Scientist: A phenylalanine in a target helix stands out at this site, touched by two helices of a 79-residue minibinder. The target is an RNA-binding protein from Flavobacteriaceae, or possibly one domain of it.

Target: MPKRHSEHLSLGDALKEFISENKLQKGIDKVDVRTAWTNLMGNGVNNYTTAVDLVNDTLYVSLSSSVLRQELSLGKSKIIAMLNEELGKDLIKKLVLR

Starting binder: SLFKKTQKKLEKIIKKYIKTKDEKALKKALKKLIVDLQKDLIKNSPDGEYTEDDLAEEKIDKSADQFLRIVKRYLAANQ

Predicted structure:
Amino acid sequence: MPKRHSEHLSLGDALKEFISENKLQKGIDKVDVRTAWTNLMGNGVNNYTTAVDLVNDTLYVSLSSSVLRQELSLGKSKIIAMLNEELGKDLIKKLVLR
Amino acid sequence: SLFKKTQKKLEKIIKKYIKTKDEKALKKALKKLIVDLQKDLIKNSPDGEYTEDDLAEEKIDKSADQFLRIVKRYLAANQ
Repeated sequence: MPKRHSEHLSLGDALKEFISENKLQKGIDKVDVRTAWTNLMGNGVNNYTTAVDLVNDTLYVSLSSSVLRQELSLGKSKIIAMLNEELGKDLIKKLVLR
Repeated sequence: SLFKKTQKKLEKIIKKYIKTKDEKALKKALKKLIVDLQKDLIKNSPDGEYTEDDLAEEKIDKSADQFLRIVKRYLAANQ
């Protein structure tokens, strides 16, 4: 009687199964995107960041500085690329600064 | 990532269970893990996708029973 198939079975696989059955992946992605923003943007930007919300494939970032909002708007494509690289997957397709 | 952090917590829980063979402690630890995960999801859900209703005792207990069954299946397959 085989005890294993060719597929690797790990606690990571058990966790993936739990997440899938409870449909938690979207929520986990929202947390990870918020963390990625904090890690990549630095103190100057983070001090003015009041909200980071992933809705579908659009990241909404609220900033309390209109000057910073203007400055970041010039580099939206680069910011998206940096965030997705940090996340290890292409979660973000659009960045909205508000 | 939240997945990786949760996986590391799960690994510690399972390591302790293998040592103690205490199934009641295992379910209790899995329950706490689910609560911690749900709290993180609620905190990051301004649109209300995850709410305090997801922390209701009966929902958490059912989710813990499900997770316990999954974990026990994993452990049985890897003896």

How do they meet?

Colleague: Every structure and outcome here is a computer prediction, with nothing measured. That phenylalanine is target F18, contacted by binder I34, S63, F67 and I70. The binder's first helix covers target L11, L15 and I19, its second meets target L24, I28 and V31, and the following loop reaches target K30.

Scientist: Would changing the binder's S to I at position 1 and A to L at position 77 compromise its hold?

Colleague: Yes, the predicted hold weakens. At the binder's tip, I1 rests against target D32, which serine only grazed, while L77 in helix 3 still just brushes target L9. Binder E11 loses target L11, and binder N44 loses target R34. Those losses may matter, but neither edit can be blamed alone.

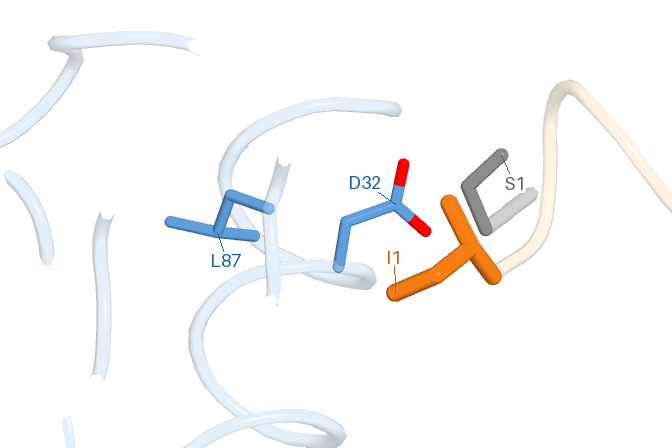
S to I at position 1 near target D32 and L87, with the old side chain gray, the new one orange and target residues blue. In every panel, a dashed line is a polar contact in that particular model; only those that persist from model to model count as bonds in the text.

Scientist: Does P to K at position 46 help or hurt?

Colleague: Neither, by prediction. The loop proline lies against target D53. Lysine could pair with that acid, but only skims it and target R34.

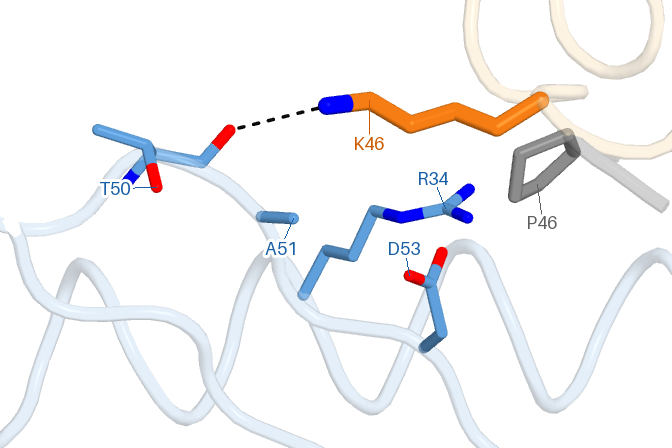
P to K at position 46, with target R34 and D53.

Scientist: Is a mutant with T to I at position 6, L to N at 41 and Y to L at 74 a stronger binder than the current lead?

Colleague: No, it is predicted to be weaker. Binder I6 in helix 1 adds target I28, and L74 in helix 3 adds target A14. In helix 2, however, N41 keeps only target G27, giving up L24 and I28. A polar amide plausibly suits that greasy patch poorly, though the edit is not isolated.

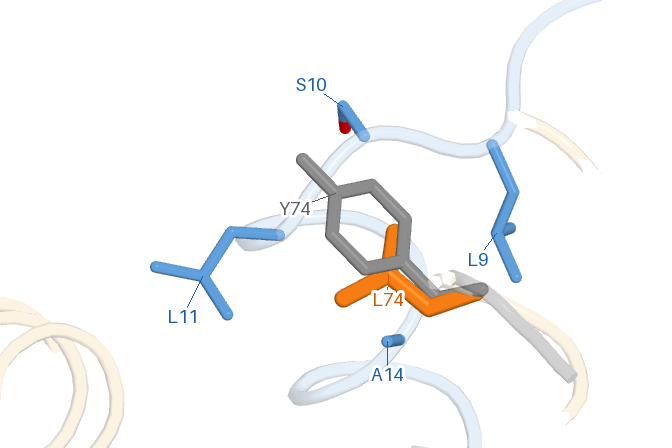
Y to L at position 74, with target L9, S10, L11 and A14.

Scientist: Would D to W at position 40 loosen the hold?

Colleague: Yes, that is the prediction. The aspartate in helix 2 grazes target V31, while tryptophan finds no steady partner. Binder N44 trades packing against target R34 for a backbone hydrogen bond, and binder P46 leaves target D53. The large ring may unsettle its neighbours.

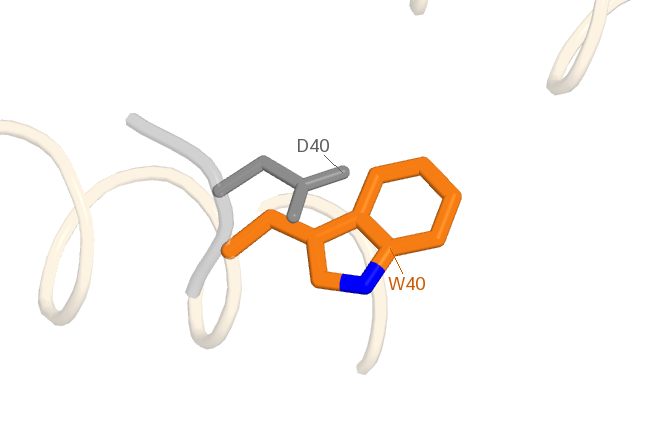
D to W at position 40, with no target residue close enough to draw.

Scientist: Do Y to I at position 50 and N to D at 78 help or hurt?

Colleague: Neither, as computed. The loop tyrosine hydrogen bonds to the backbone of target K23 and G27. Isoleucine has no hydroxyl and retains only the contact with target L24. Position 78 stays at the fringe of target L9, while binder A77 settles against that leucine, perhaps compensating.

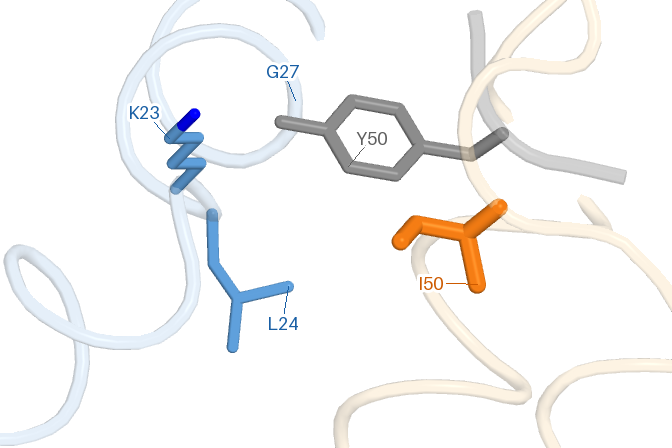
Y to I at position 50, with target K23, L24 and G27.

Scientist: Is the mutant with D to L at position 47 and Q to G at 79 stronger?

Colleague: No, its predicted binding is equivalent. Loop position 47 loses its salt bridge to target K30, and leucine merely brushes target D53 and V55. Position 79 has no steady contact either way. That bridge appears dispensable.

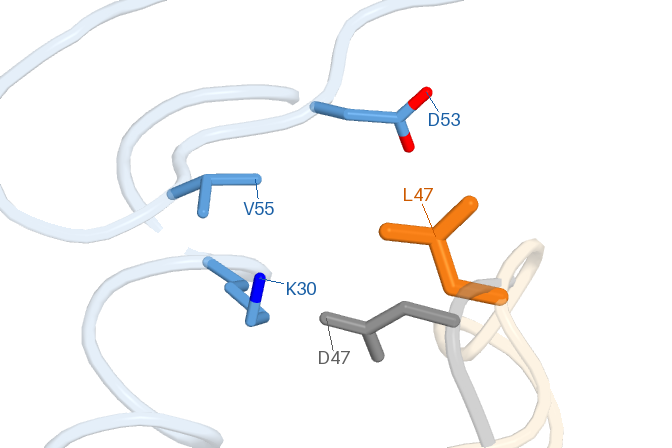
D to L at position 47, with target K30, D53 and V55.

Scientist: Would F to W at position 3 compromise the hold?

Colleague: Unlikely; the modelled hold stays about the same. Both rings reach from helix 1 to target L15, K16 and I19. Tryptophan exchanges target G12 for I28 and a backbone hydrogen bond to D32, but binder N44 and P46 lose packing. The gains and losses may cancel.

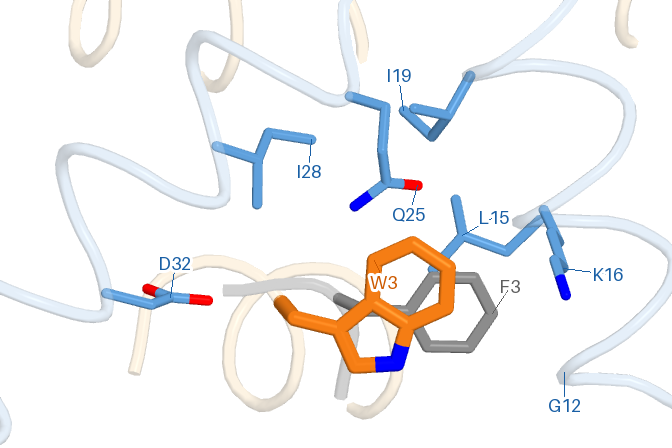
F to W at position 3, with target G12, L15, K16, I19, I28 and D32.

Scientist: Do S to V at position 1, L to Q at 41 and S to P at 63 help or hurt?

Colleague: They hurt predicted binding severely. The binder cannot be placed reliably, so its new contacts are unknown. Position 1 had only grazed target D32. Glutamine may suit target L24 and I28 poorly, and proline may distort helix 3 beside target F18, but both are inferences.

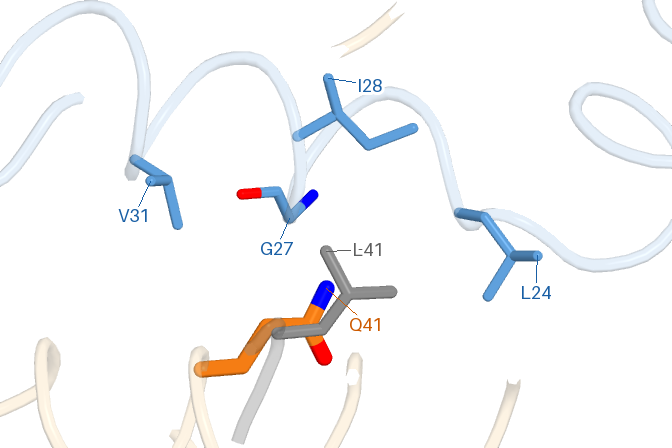
L to Q at position 41, with target L24, G27, I28 and V31.

Scientist: Do Q to H at position 66 and Y to Q at 74 make a stronger binder?

Colleague: No, an equivalent one by prediction. In helix 3, H66 keeps a hydrogen bond to target E21 and leans on it, but drops the bond to N22. Binder Q74 touches target A14 instead of L9, S10 and L11, so the tyrosine ring seems replaceable here.

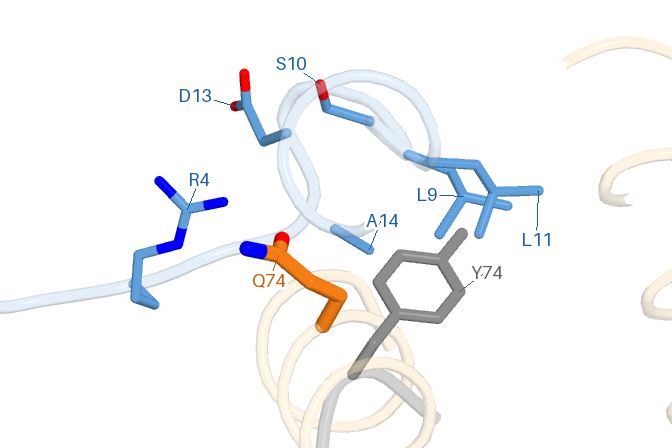
Y to Q at position 74, with target L9, S10, L11 and A14.

Scientist: Would F to M at position 67 weaken the hold?

Colleague: Unlikely; the hold is predicted to tighten, and this mutant replaces the start as the current lead. Both side chains meet target F18 from helix 3, but flexible methionine may fit its ring better. Elsewhere, binder Q7 gains target L11, and binder Q66 loses its bond to target E21. The contacts alone do not settle the cause.

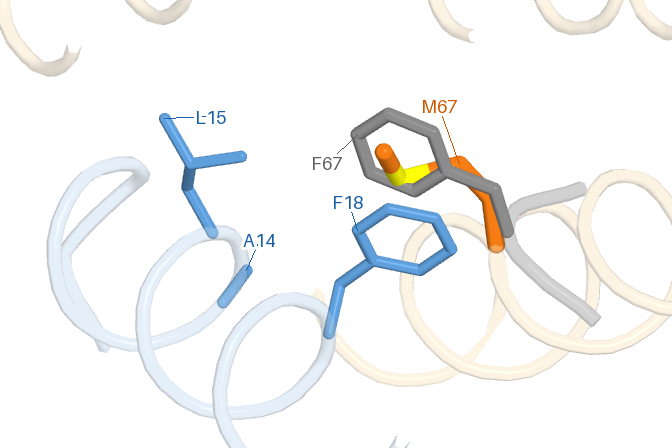
F to M at position 67, with target A14, L15 and F18.

Scientist: Does adding S to Q at position 63 and Q to H at 66 help or hurt?

Colleague: It helps predicted binding, and both edits are kept. In the current lead, both positions already hydrogen bond to target N22. Those bonds persist, while Q63 adds packing against target N22, and H66 against target F18 and E21. Fuller coverage around the phenylalanine may explain the gain, which belongs to the pair.

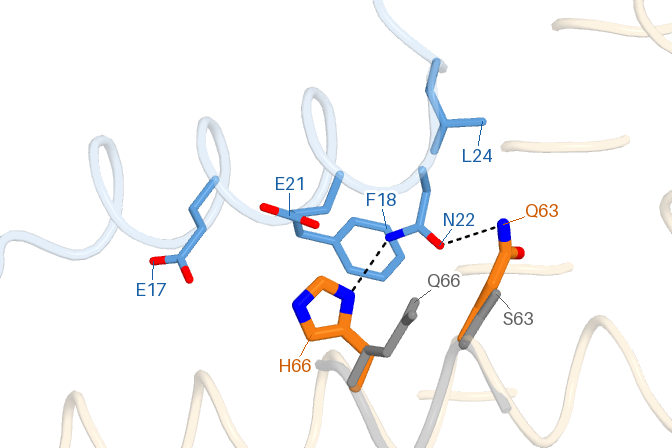
S to Q at position 63 and Q to H at 66, with target F18, E21 and N22.

Scientist: Is the mutant with R to N at position 73 stronger than the current lead?

Colleague: No, it is computed to be equivalent. The helix 3 arginine forms a salt bridge with target E17, whereas asparagine only skims target L9. Competition from water may make that bridge worth little.

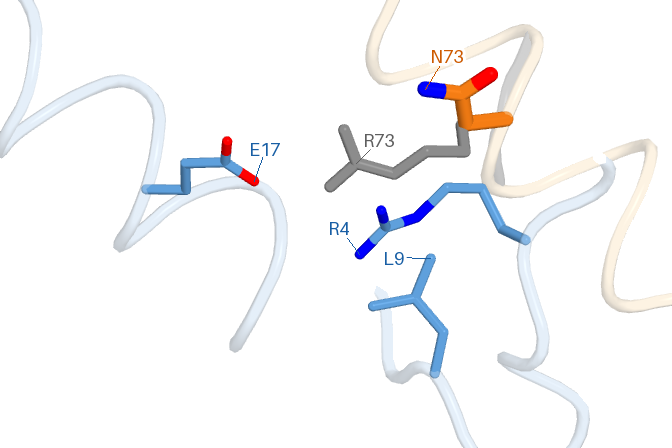
R to N at position 73, with target R4, L9 and E17.

Scientist: Would I to V at position 14 and L to I at 37 compromise the hold?

Colleague: Yes, a weaker hold is expected. In helix 1, the smaller V14 still meets target L11. In helix 2, I37 grazes target L24 but no longer I28, and binder Y50 loses its packing against target L24. Even conservative edits may spoil a hydrophobic fit, though their separate effects are unknown.

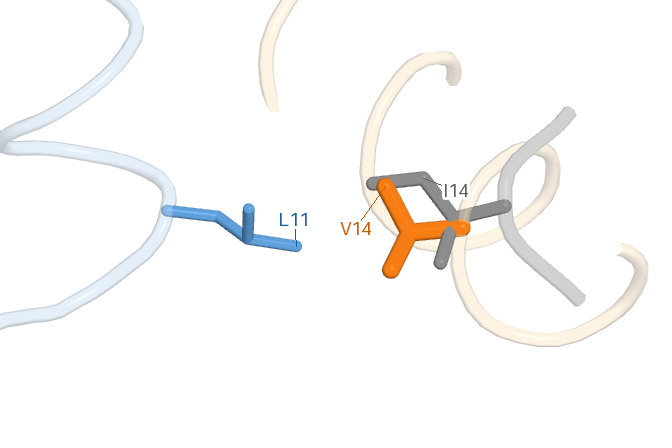
I to V at position 14, with target L11.

Scientist: Does R to G at position 73 help or hurt?

Colleague: Neither, in the predictions. Like asparagine, glycine gives up the bridge to target E17 and just brushes target L9, again suggesting that this charge pair is optional.

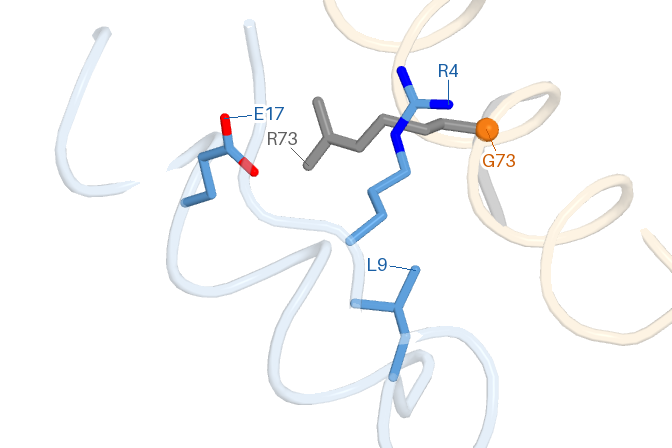
R to G at position 73, with target R4, L9 and E17.

Scientist: Is a mutant with F to Y at position 3, R to K at 73 and A to Q at 77 stronger?

Colleague: No, it is predicted to be far weaker. Binder Y3 loses target G12 but keeps L15, K16 and I19. Binder K73 retains the bridge to target E17 and adds L9, whose backbone also hydrogen bonds to binder Q77. These contacts do not explain so large a drop.

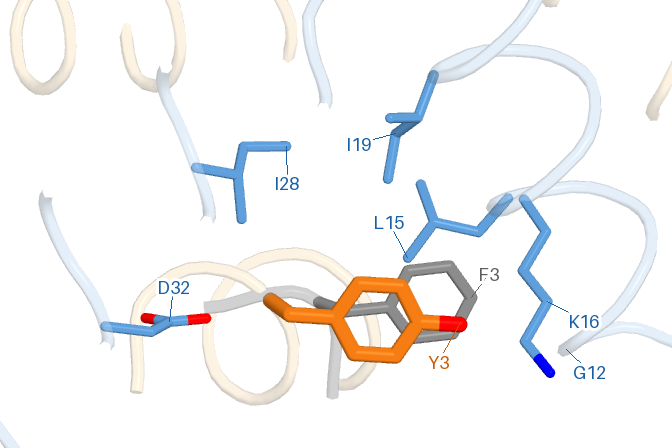
F to Y at position 3, with target G12, L15, K16 and I19.

Scientist: Would Q to E at position 7, D to I at 40 and E to L at 49 loosen the hold?

Colleague: Unlikely; the predicted hold tightens, and all three are kept. In helix 1, E7 turns glancing contacts into packing against target L11 and a hydrogen bond to the backbone of G12. Binder I40 settles on target V31, as neither aspartate nor tryptophan did. In the loop, L49 lies along target K26 and now K30, whose long hydrocarbon stems can suit a leucine. Added nonpolar contact may help, but no edit earns sole credit.

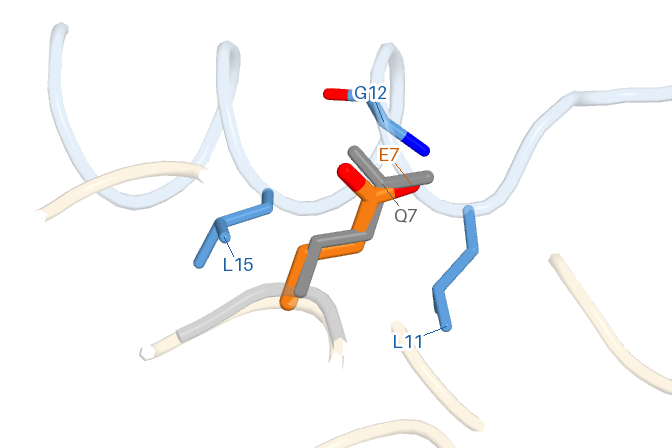
Q to E at position 7, with target L11, G12 and L15.

Scientist: Which design comes out best overall?

Colleague: That mutant, carrying E7, I40, L49, Q63, H66 and M67. It has a confidently modelled interface and is predicted to bind far better than the start.

Its sequence: SLFKKTEKKLEKIIKKYIKTKDEKALKKALKKLIVDLQKILIKNSPDGLYTEDDLAEEKIDKQADHMLRIVKRYLAANQ

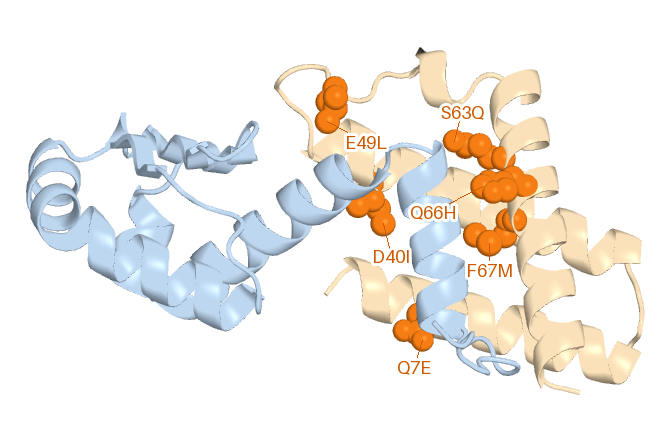
The final complex, with the target pale blue, the binder pale orange and side chains that differ from the start as orange spheres.

Scientist: So what does this target want from a binder?

Colleague: The predictions favor close packing around target F18, from hydrophobic binder I34, M67 and I70, flanked by Q63 and H66, which also hydrogen bond to target N22. Only M67 is shown to help on its own. They also favor nonpolar cover along the rest of the site: binder L10 and I14 on target L11, binder F3 on target L15 and I19, binder L41 on target L24 and I28, binder I40 on target V31, and binder L49 along the target's lysines. The salt bridges from binder positions 47 and 73 look optional.

They disfavor tryptophan at binder position 40. With less certainty, because the edits come in groups, they also argue against polar residues at 41, proline at 63, tyrosine at 3, larger residues at 1 and 77, and trimming or reshaping the hydrophobic side chains at 14 and 37.